Student: The target is an Hpt domain-containing protein from Rhodoferax: MASQLSQTGPVILDIDLALSQIGDVDAMNDMIVMLEEALARDVPQVTTMLQSGDFAGANRLLHALKGFVPIFCHESFCDKVVYVEGLSKVAANPDLVAAYAGLRPHLETLLAEVSAYLAANGISA

The starting nanobody, numbered sequentially, is: QVQLVESGGGVVQPGRSLRLSCAASGSIFTVIIEGWYRQAPGKQRELVASIFLPKGRLNYADSVKGRFTISRDNSKNTMYLQMNSLKPEDTAVYYCYAFITSSGSYTLDGLKRYWGQGTQVTVSS

Folding the sequences together gives this model.
């Protein structure tokens, strides 16, 4: 499967990296279901928290993202998450809202890639 | 912080058994995956066995299937690798590993991978 894919496959999601870290394809797929759930829940929630002034809540969710995306994602994307999470360590950082608005479309692309992977492999929650 | 502490390695004759232990300790945590890798001199590290805890799924490398058994004592946060019918090719440093969240439930929140320091298993006559 992976060896026959063209370079038109996922841009952010790195299945080979995830498998190398997790060691077992079935466990990896189950964790990718968990990743889908976390992204679907948290990506819009960060926006909601920023809009309501809950900067501590936004930081907690960004910190979680920073922790788990390196298991599944290319390094260049992980660097973007680290940058935004770093801004969120300062309460009411004036750059955070714009930085997250720039990150969010990439997180939505990741979610779409994750959902496509799961559908292509016949996996559902 | 979480620490993984291995024990049970040693020198044994072919055909004998060893049992490895890996105890997880530290702050409040939830284990998602845990297992064993091994690395023989001059060889790449390889997965030996793992447990995906949310579903209780076990995985074994083909080279150890039927001879090794992984198990877990949930009350002690300790996993075991029972290694029966040991062969010289099983000689390696065995490392336990785990993916552990900082959440009290099976989520990716605060997920990190941890490694033990390794324990030597030598099978020789």
């Amino acid at each position: 499967m992976a060896s026959q894919l063209s370079q038109t496959g996922p841009v952010i999601l790195d299945i080979d990296l995830a498998l190398s870290q997790i060691g077992d394809v079935d466990a990896m797929n189950d964790m990718i279901v968990m990743l889908e759930e976390a992204l679907a829940r948290d990506v819009p929630q960060v926006t909601t928290m920023l809009q309501s002034g809950d900067f501590a809540g936004a930081n907690r969710l960004l910190h979680a993202l920073k922790g788990f995306v390196p298991i599944f994602c290319h390094e260049s994307f992980c660097d973007k998450v680290v940058y935004v999470e770093g801004l969120s360590k300062v309460a009411a950082n004036p750059d955070l809202v714009a930085a997250y608005a720039g990150l969010r479309p990439h997180l939505e692309t990741l979610l779409a890639e994750v959902s496509a992977y799961l559908a292509a492999n016949g996996i559902s929650a | 912080q979480v620490q993984l502490v291995e024990s049970g390695g040693g020198v044994v004759q072919p055909g004998r058994s060893l049992r490895l232990s890996c105890a997880a300790s530290g702050s409040i945590f939830t284990v998602i995956i845990e297992g064993w890798y091994r690395q023989a001199p001059g060889k790449q590290r390889e997965l030996v066995a793992s447990i995906f805890l949310p579903k209780g799924r076990l995985n074994y490398a083909d080279s150890v299937k039927g001879r090794f058994t992984i198990s877990r004592d949930n009350s002690k946060n300790t996993m075991y690798l029972q290694m029966n019918s040991l062969k010289p090719e099983d000689t390696a440093v065995y490392y336990c590993y785990a993916f552990i969240t900082s959440s009290g439930s099976y989520t990716l929140d605060g997920l990190k991978r941890y490694w033990g320091q390794g324990t030597q298993v030598t099978v020789s006559s």

Tutor: All structures and binding outcomes here are computational estimates, and none has been measured.

Student: Is F52W/N59I/Y106K deleterious to binding of the target?

Tutor: Yes, it is predicted to be deleterious. In CDR2, F52 lies against the target's D30 and M34, while W52 meets A27, D30 and M31 and hydrogen-bonds to D30. I59 still touches the target's D24 but cannot keep asparagine's hydrogen bond to it. In CDR3, K106 gives up a faint contact with the target's M34. No single cause stands out, and the starting design remains the parent sequence.

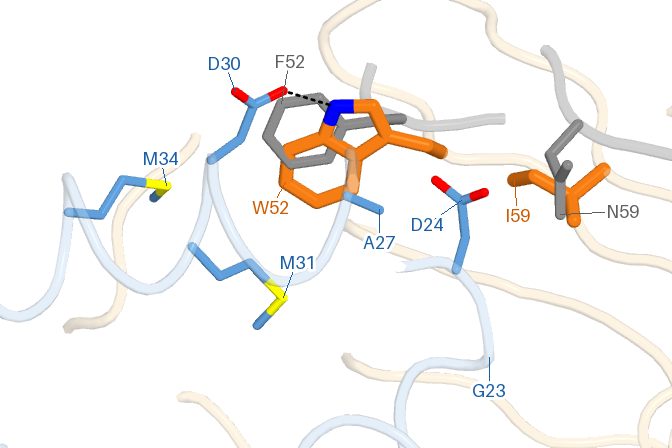
F52W and N59I near the target's D24, A27, D30, M31 and M34, with old side chains gray, new ones orange and target residues blue. These views use one predicted model apiece and draw its polar contacts as dashes; the text goes by what most predictions agree on, which may be fewer bonds.

Student: Is I33Q/R113K likely to be harmful to binding?

Tutor: No, likely beneficial in the model. In CDR1, I33 rests on the target's M31, whereas Q33 touches A27 and hydrogen-bonds to the backbone of I22. K113 in CDR3 keeps arginine's bond to the target's Q21 backbone, with less packing. The new backbone bond may outweigh a lost bond between binder N59 and target D24. Both edits enter the parent sequence.

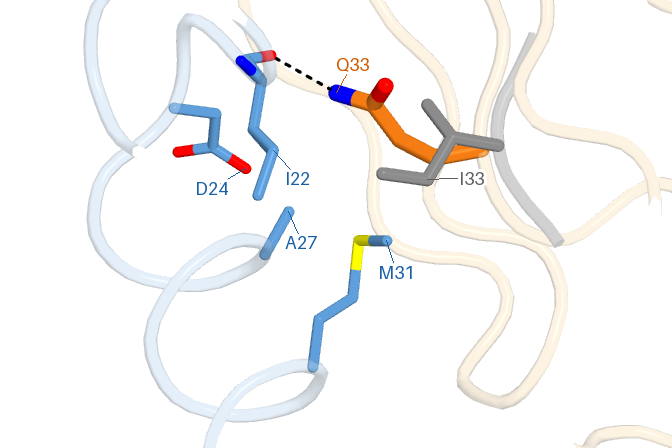
I33Q beside the target's I22, D24, A27 and M31.

Student: Tell me whether the S50D/F52N/L111V variant gains or loses affinity for the target.

Tutor: It gains predicted affinity. N52 trades an aromatic ring for an amide that hydrogen-bonds to the target's D30 and still touches A27. In CDR3, V111 reaches the target's F68 as well as I71, and binder L108 picks up F72. These gains may offset D50 in CDR2, which presses a like charge against the target's D24 where serine only grazed it. All three are carried forward.

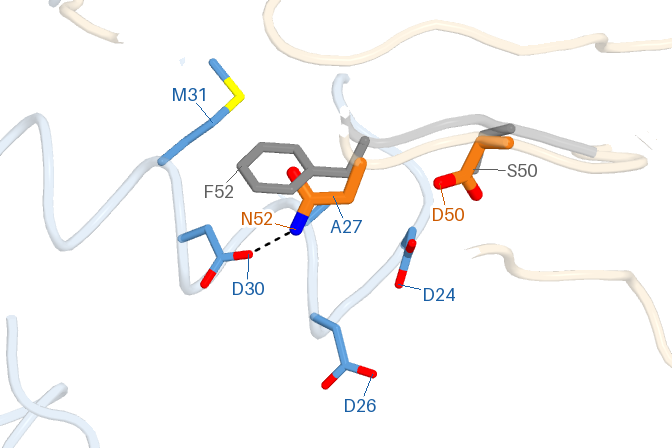
F52N and S50D with the target's D24, D26, A27, D30 and M31.

Student: Would N52D/V111H help or hurt the interaction with the target?

Tutor: Hurt, and badly, by the prediction. No reliable bound arrangement emerges, so I can only reason from the old contacts. D52 would swap a hydrogen-bond donor for a negative charge beside the target's D30, and H111 would put a polar ring against its hydrophobic F68 and I71. Neither edit is kept.

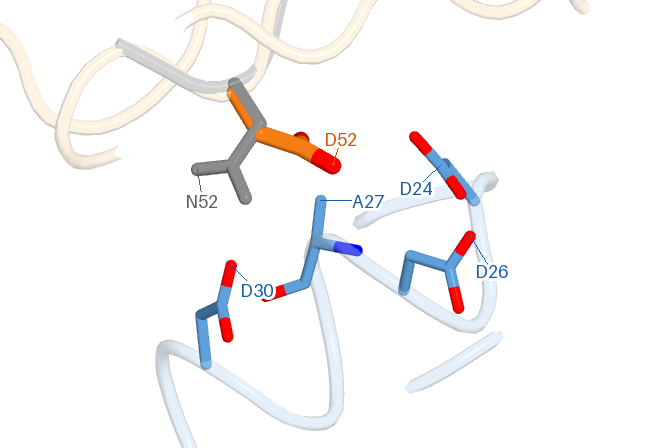
N52D, laid onto the parent's pose, near the target's D24, D26, A27 and D30.

Student: Is R57T/Y106R deleterious to binding?

Tutor: Yes, the model finds it deleterious. R57 in CDR2 lies along the target's D26 and forms a salt bridge with D30; short, neutral threonine only brushes D26. Binder position 106 skims the target's M34 with either side chain, so the lost bridge is the likelier cause. The parent sequence stands.

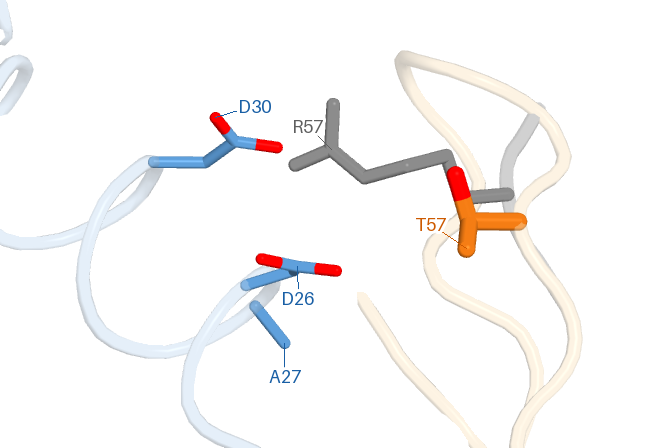
R57T facing the target's D26, A27 and D30.

Student: Is Y106Q/V111E likely to be harmful?

Tutor: Yes, likely very harmful: the prediction yields no trustworthy complex. Y106 has little contact to lose, but V111 sits on the target's F68 and I71, where burying a carboxylate would probably be costly. The mutant is set aside.

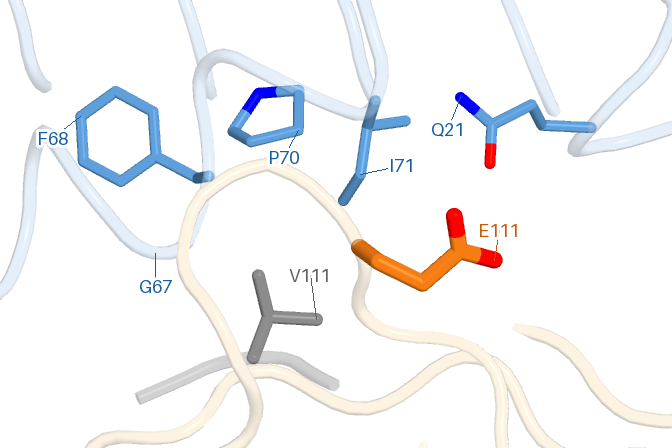
V111E, overlaid on the parent's pose, with the target's Q21, G67, F68, P70 and I71.

Student: Does N59H/Y97F/D109R/V111I gain or lose affinity?

Tutor: It gains affinity in the model. I111 keeps the target's F68 and I71 and offers them a little more hydrocarbon. In CDR3, R109 forfeits aspartate's salt bridge with the target's R41 but escapes the like charge of D42, and just grazes A64. H59 stays against the target's D24, while F97 loses a marginal touch on its I22. The contacts don't single out a cause, and all four edits join the parent sequence.

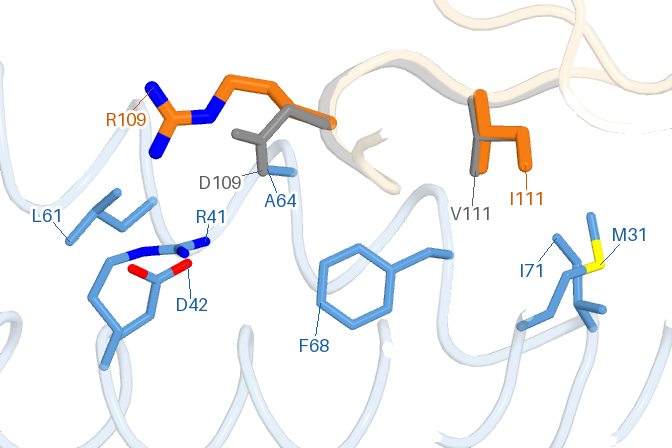
V111I and D109R with the target's M31, R41, D42, A64, F68 and I71.

Student: Would I32L/R57G/Y106F/R109F help or hurt?

Tutor: It is predicted to hurt. In CDR1, I32 touches the target's M31 and M34, but leucine holds only M34. G57 abandons the target's D26 and the bridge to D30. F106 remains peripheral, and new contacts from F109 to the target's A64 and from L108 to its M31 apparently fail to compensate. Nothing is carried forward.

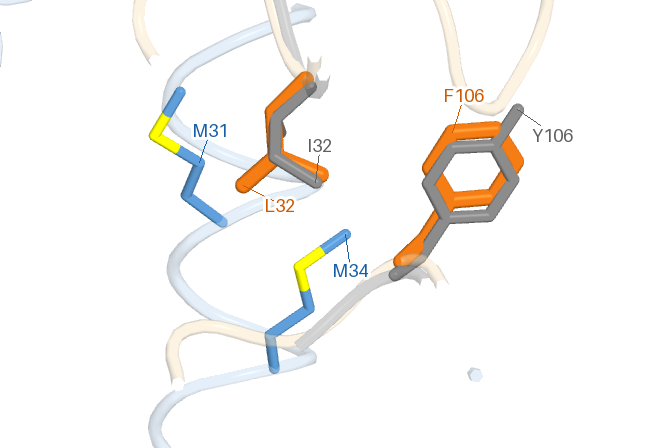
I32L and Y106F beside the target's M31 and M34.

Student: Is R57Q/F99W/T107L/L108W deleterious?

Tutor: Yes, strongly so in the prediction. Q57 loses the bridge to the target's D30. L108 nestles among the target's M34, L35, F68 and F72; tryptophan reaches A38 but loses L35 and F72, suggesting it is too bulky to seat there. Also in CDR3, W99 keeps phenylalanine's partners, and L107 drops a faint touch on the target's M34. The parent sequence is unchanged.

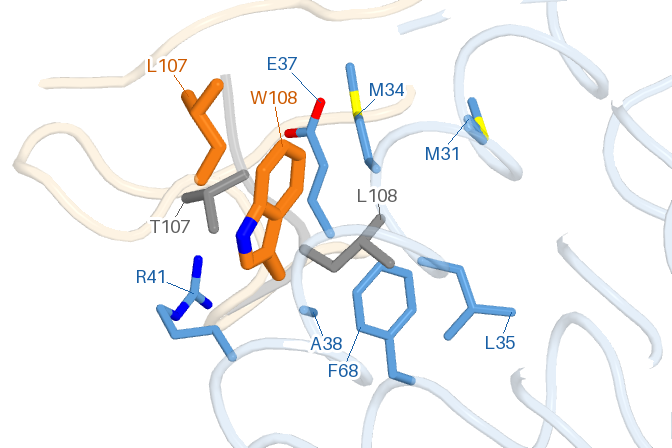
L108W and T107L near the target's M31, M34, L35, A38 and F68.

Student: Is Q33T/F99M likely to be harmful?

Tutor: Yes, the predicted harm is large. T33 appears too short to make glutamine's bond to the target's I22 backbone and scarcely reaches A27. F99 spans the target's Q21, I22, M31 and I71, and flexible methionine lets go of Q21. Binder K113 also shifts its bond from that residue's backbone to its side chain. With two backbone bonds gone, the blame may be shared. Both edits are dropped.

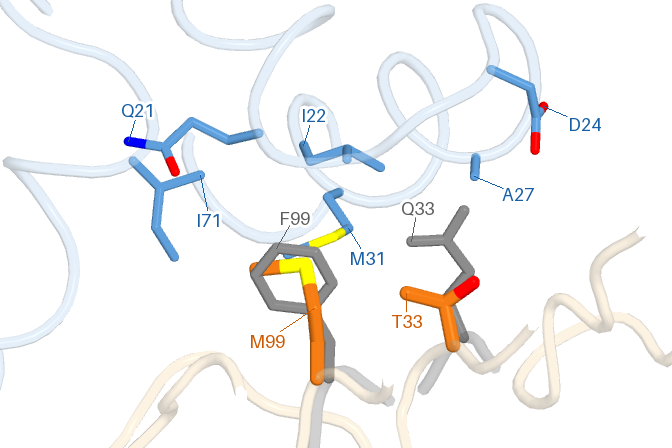
F99M and Q33T with the target's Q21, I22, A27, M31 and I71.

Student: Tell me whether D50G/R57K/F99L gains or loses affinity.

Tutor: It loses a great deal of predicted affinity, and the nanobody shifts on the target. L99 retains only the target's I71. K57 bridges to the target's D24 and D26 instead of D30, and G50 leaves D24. Binder H59 gains a bond to the target's G23 backbone, but framework L47 comes away from G23 and D24. Keeping a positive charge and removing a repulsion seem not to make up for the lost packing, so the parent sequence stays.

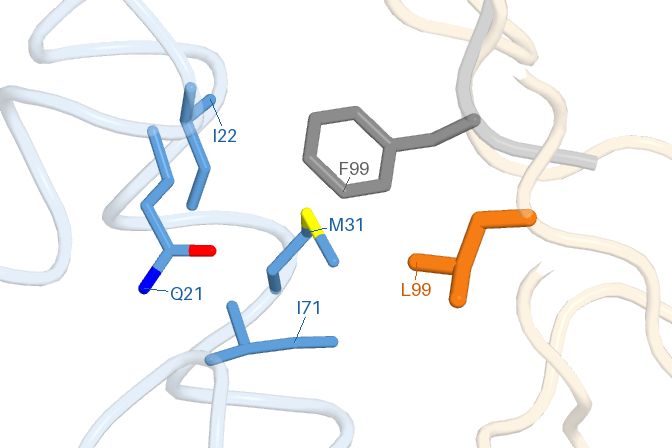
F99L among the target's Q21, I22, M31 and I71.

Student: Would N52T/Y106H/T107A/I111T help or hurt?

Tutor: Hurt, by a wide predicted margin. T52 touches the target's D30 without asparagine's hydrogen bond, and loses A27. T111 comes off the target's F68 and only skims G67 and I71, plausibly because it is smaller and more polar than isoleucine. H106 and A107 stay at the fringe of the target's M34. None is retained.

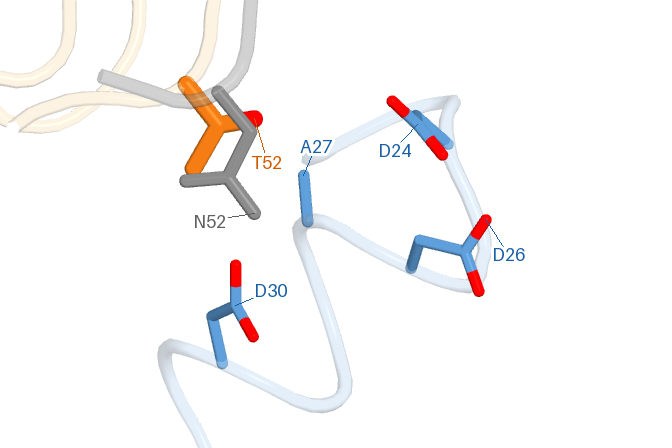
N52T near the target's D24, D26, A27 and D30.

Student: Is I32L/F97P/L108V deleterious?

Tutor: Yes, severely, according to the model. L32 again loses the target's M31, and the shorter V108 keeps M34, L35 and F68 but misses F72. Binder position 97 has no lasting contact either way, though proline could disturb the strand leading into CDR3, something the contacts cannot show. The parent sequence holds.

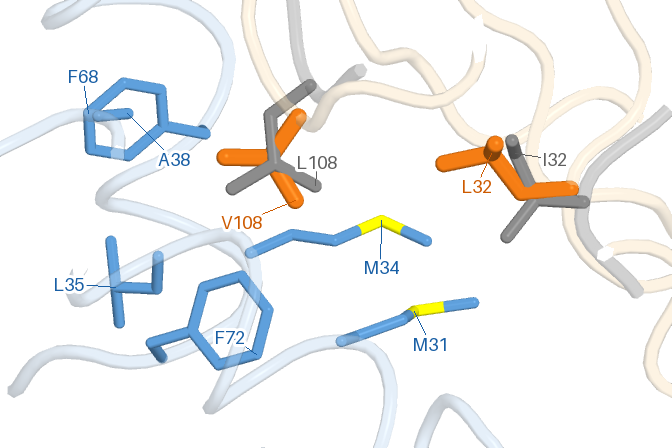
L108V and I32L with the target's M31, M34, L35, F68 and F72.

Student: Is K55R/R57A/Y106R/I111T likely to be harmful?

Tutor: Yes, it is expected to be very harmful. In CDR2, R55 preserves lysine's salt bridge to the target's D30, but A57 removes the second one. T111 loses the target's F68 and I71. R106 now rests on the target's M34, and binder R109 bridges to D42, yet these additions seem a poor exchange. The mutant is not kept.

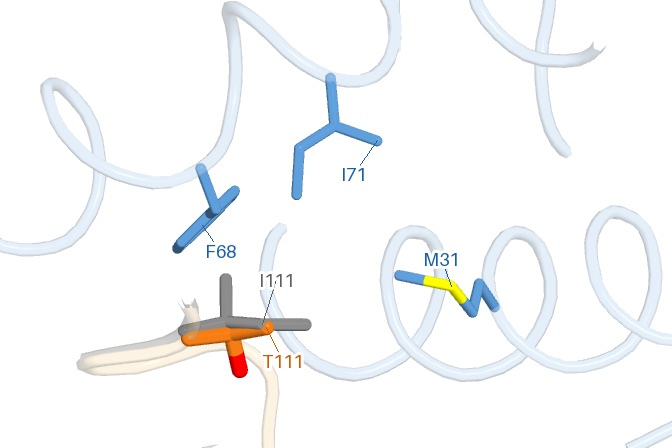
I111T beside the target's M31, F68 and I71.

Student: Does D50N/F99W/L108R/K113I gain or lose affinity?

Tutor: It loses predicted affinity heavily, with no dependable binding geometry. Judging from the parent sequence, R108 would bring charge into the hydrophobic patch around the target's L35 and F72, and I113 could not supply lysine's bond to its Q21 backbone. N50 would ease repulsion with the target's D24, and W99 would add bulk near its I22, but their effects cannot be separated. These edits are dropped too.

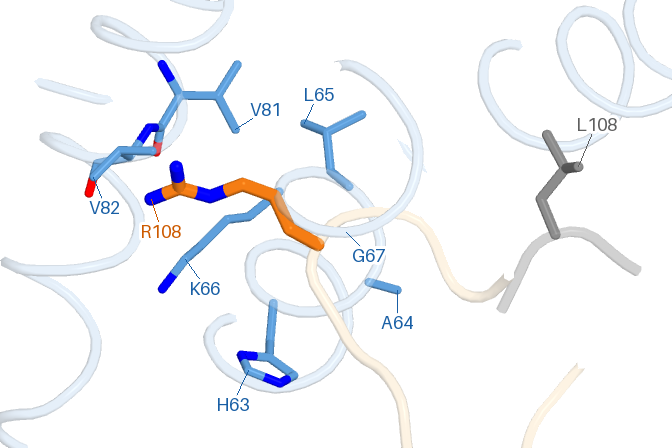
L108R, laid onto the parent's pose, near the target's H63, A64, L65, K66 and G67.

Student: Which design comes out best overall?

Tutor: The one carrying I33Q/S50D/F52N/N59H/Y97F/D109R/L111I/R113K. It is predicted to bind far better than the start, with a confidently modelled interface: QVQLVESGGGVVQPGRSLRLSCAASGSIFTVIQEGWYRQAPGKQRELVADINLPKGRLHYADSVKGRFTISRDNSKNTMYLQMNSLKPEDTAVYYCFAFITSSGSYTLRGIKKYWGQGTQVTVSS

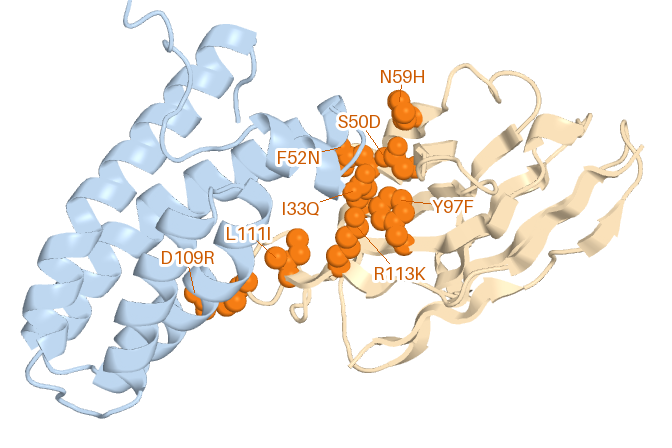
The final complex, with the target pale blue, the binder pale orange and side chains that differ from the start as orange spheres.

Student: What does this target want from a binder?

Tutor: The predictions favor well-fitted hydrophobic side chains on its helical patch: binder F99 against I22, M31 and I71, L108 against M34, L35, F68 and F72, an aliphatic residue such as I111 against F68 and I71, and I32 against M31 and M34. For the target's acidic D30, they favor a donor at binder position 52 and salt bridges from K55 and R57. Binder Q33 and K113 add bonds to the target's I22 and Q21 backbone.

They disfavor polar or charged residues at binder 108 and 111, resizing 99 or 108, an acid at 52, and replacing R57, even with lysine. Every mutant changes several positions at once, so these preferences are inferences from combinations.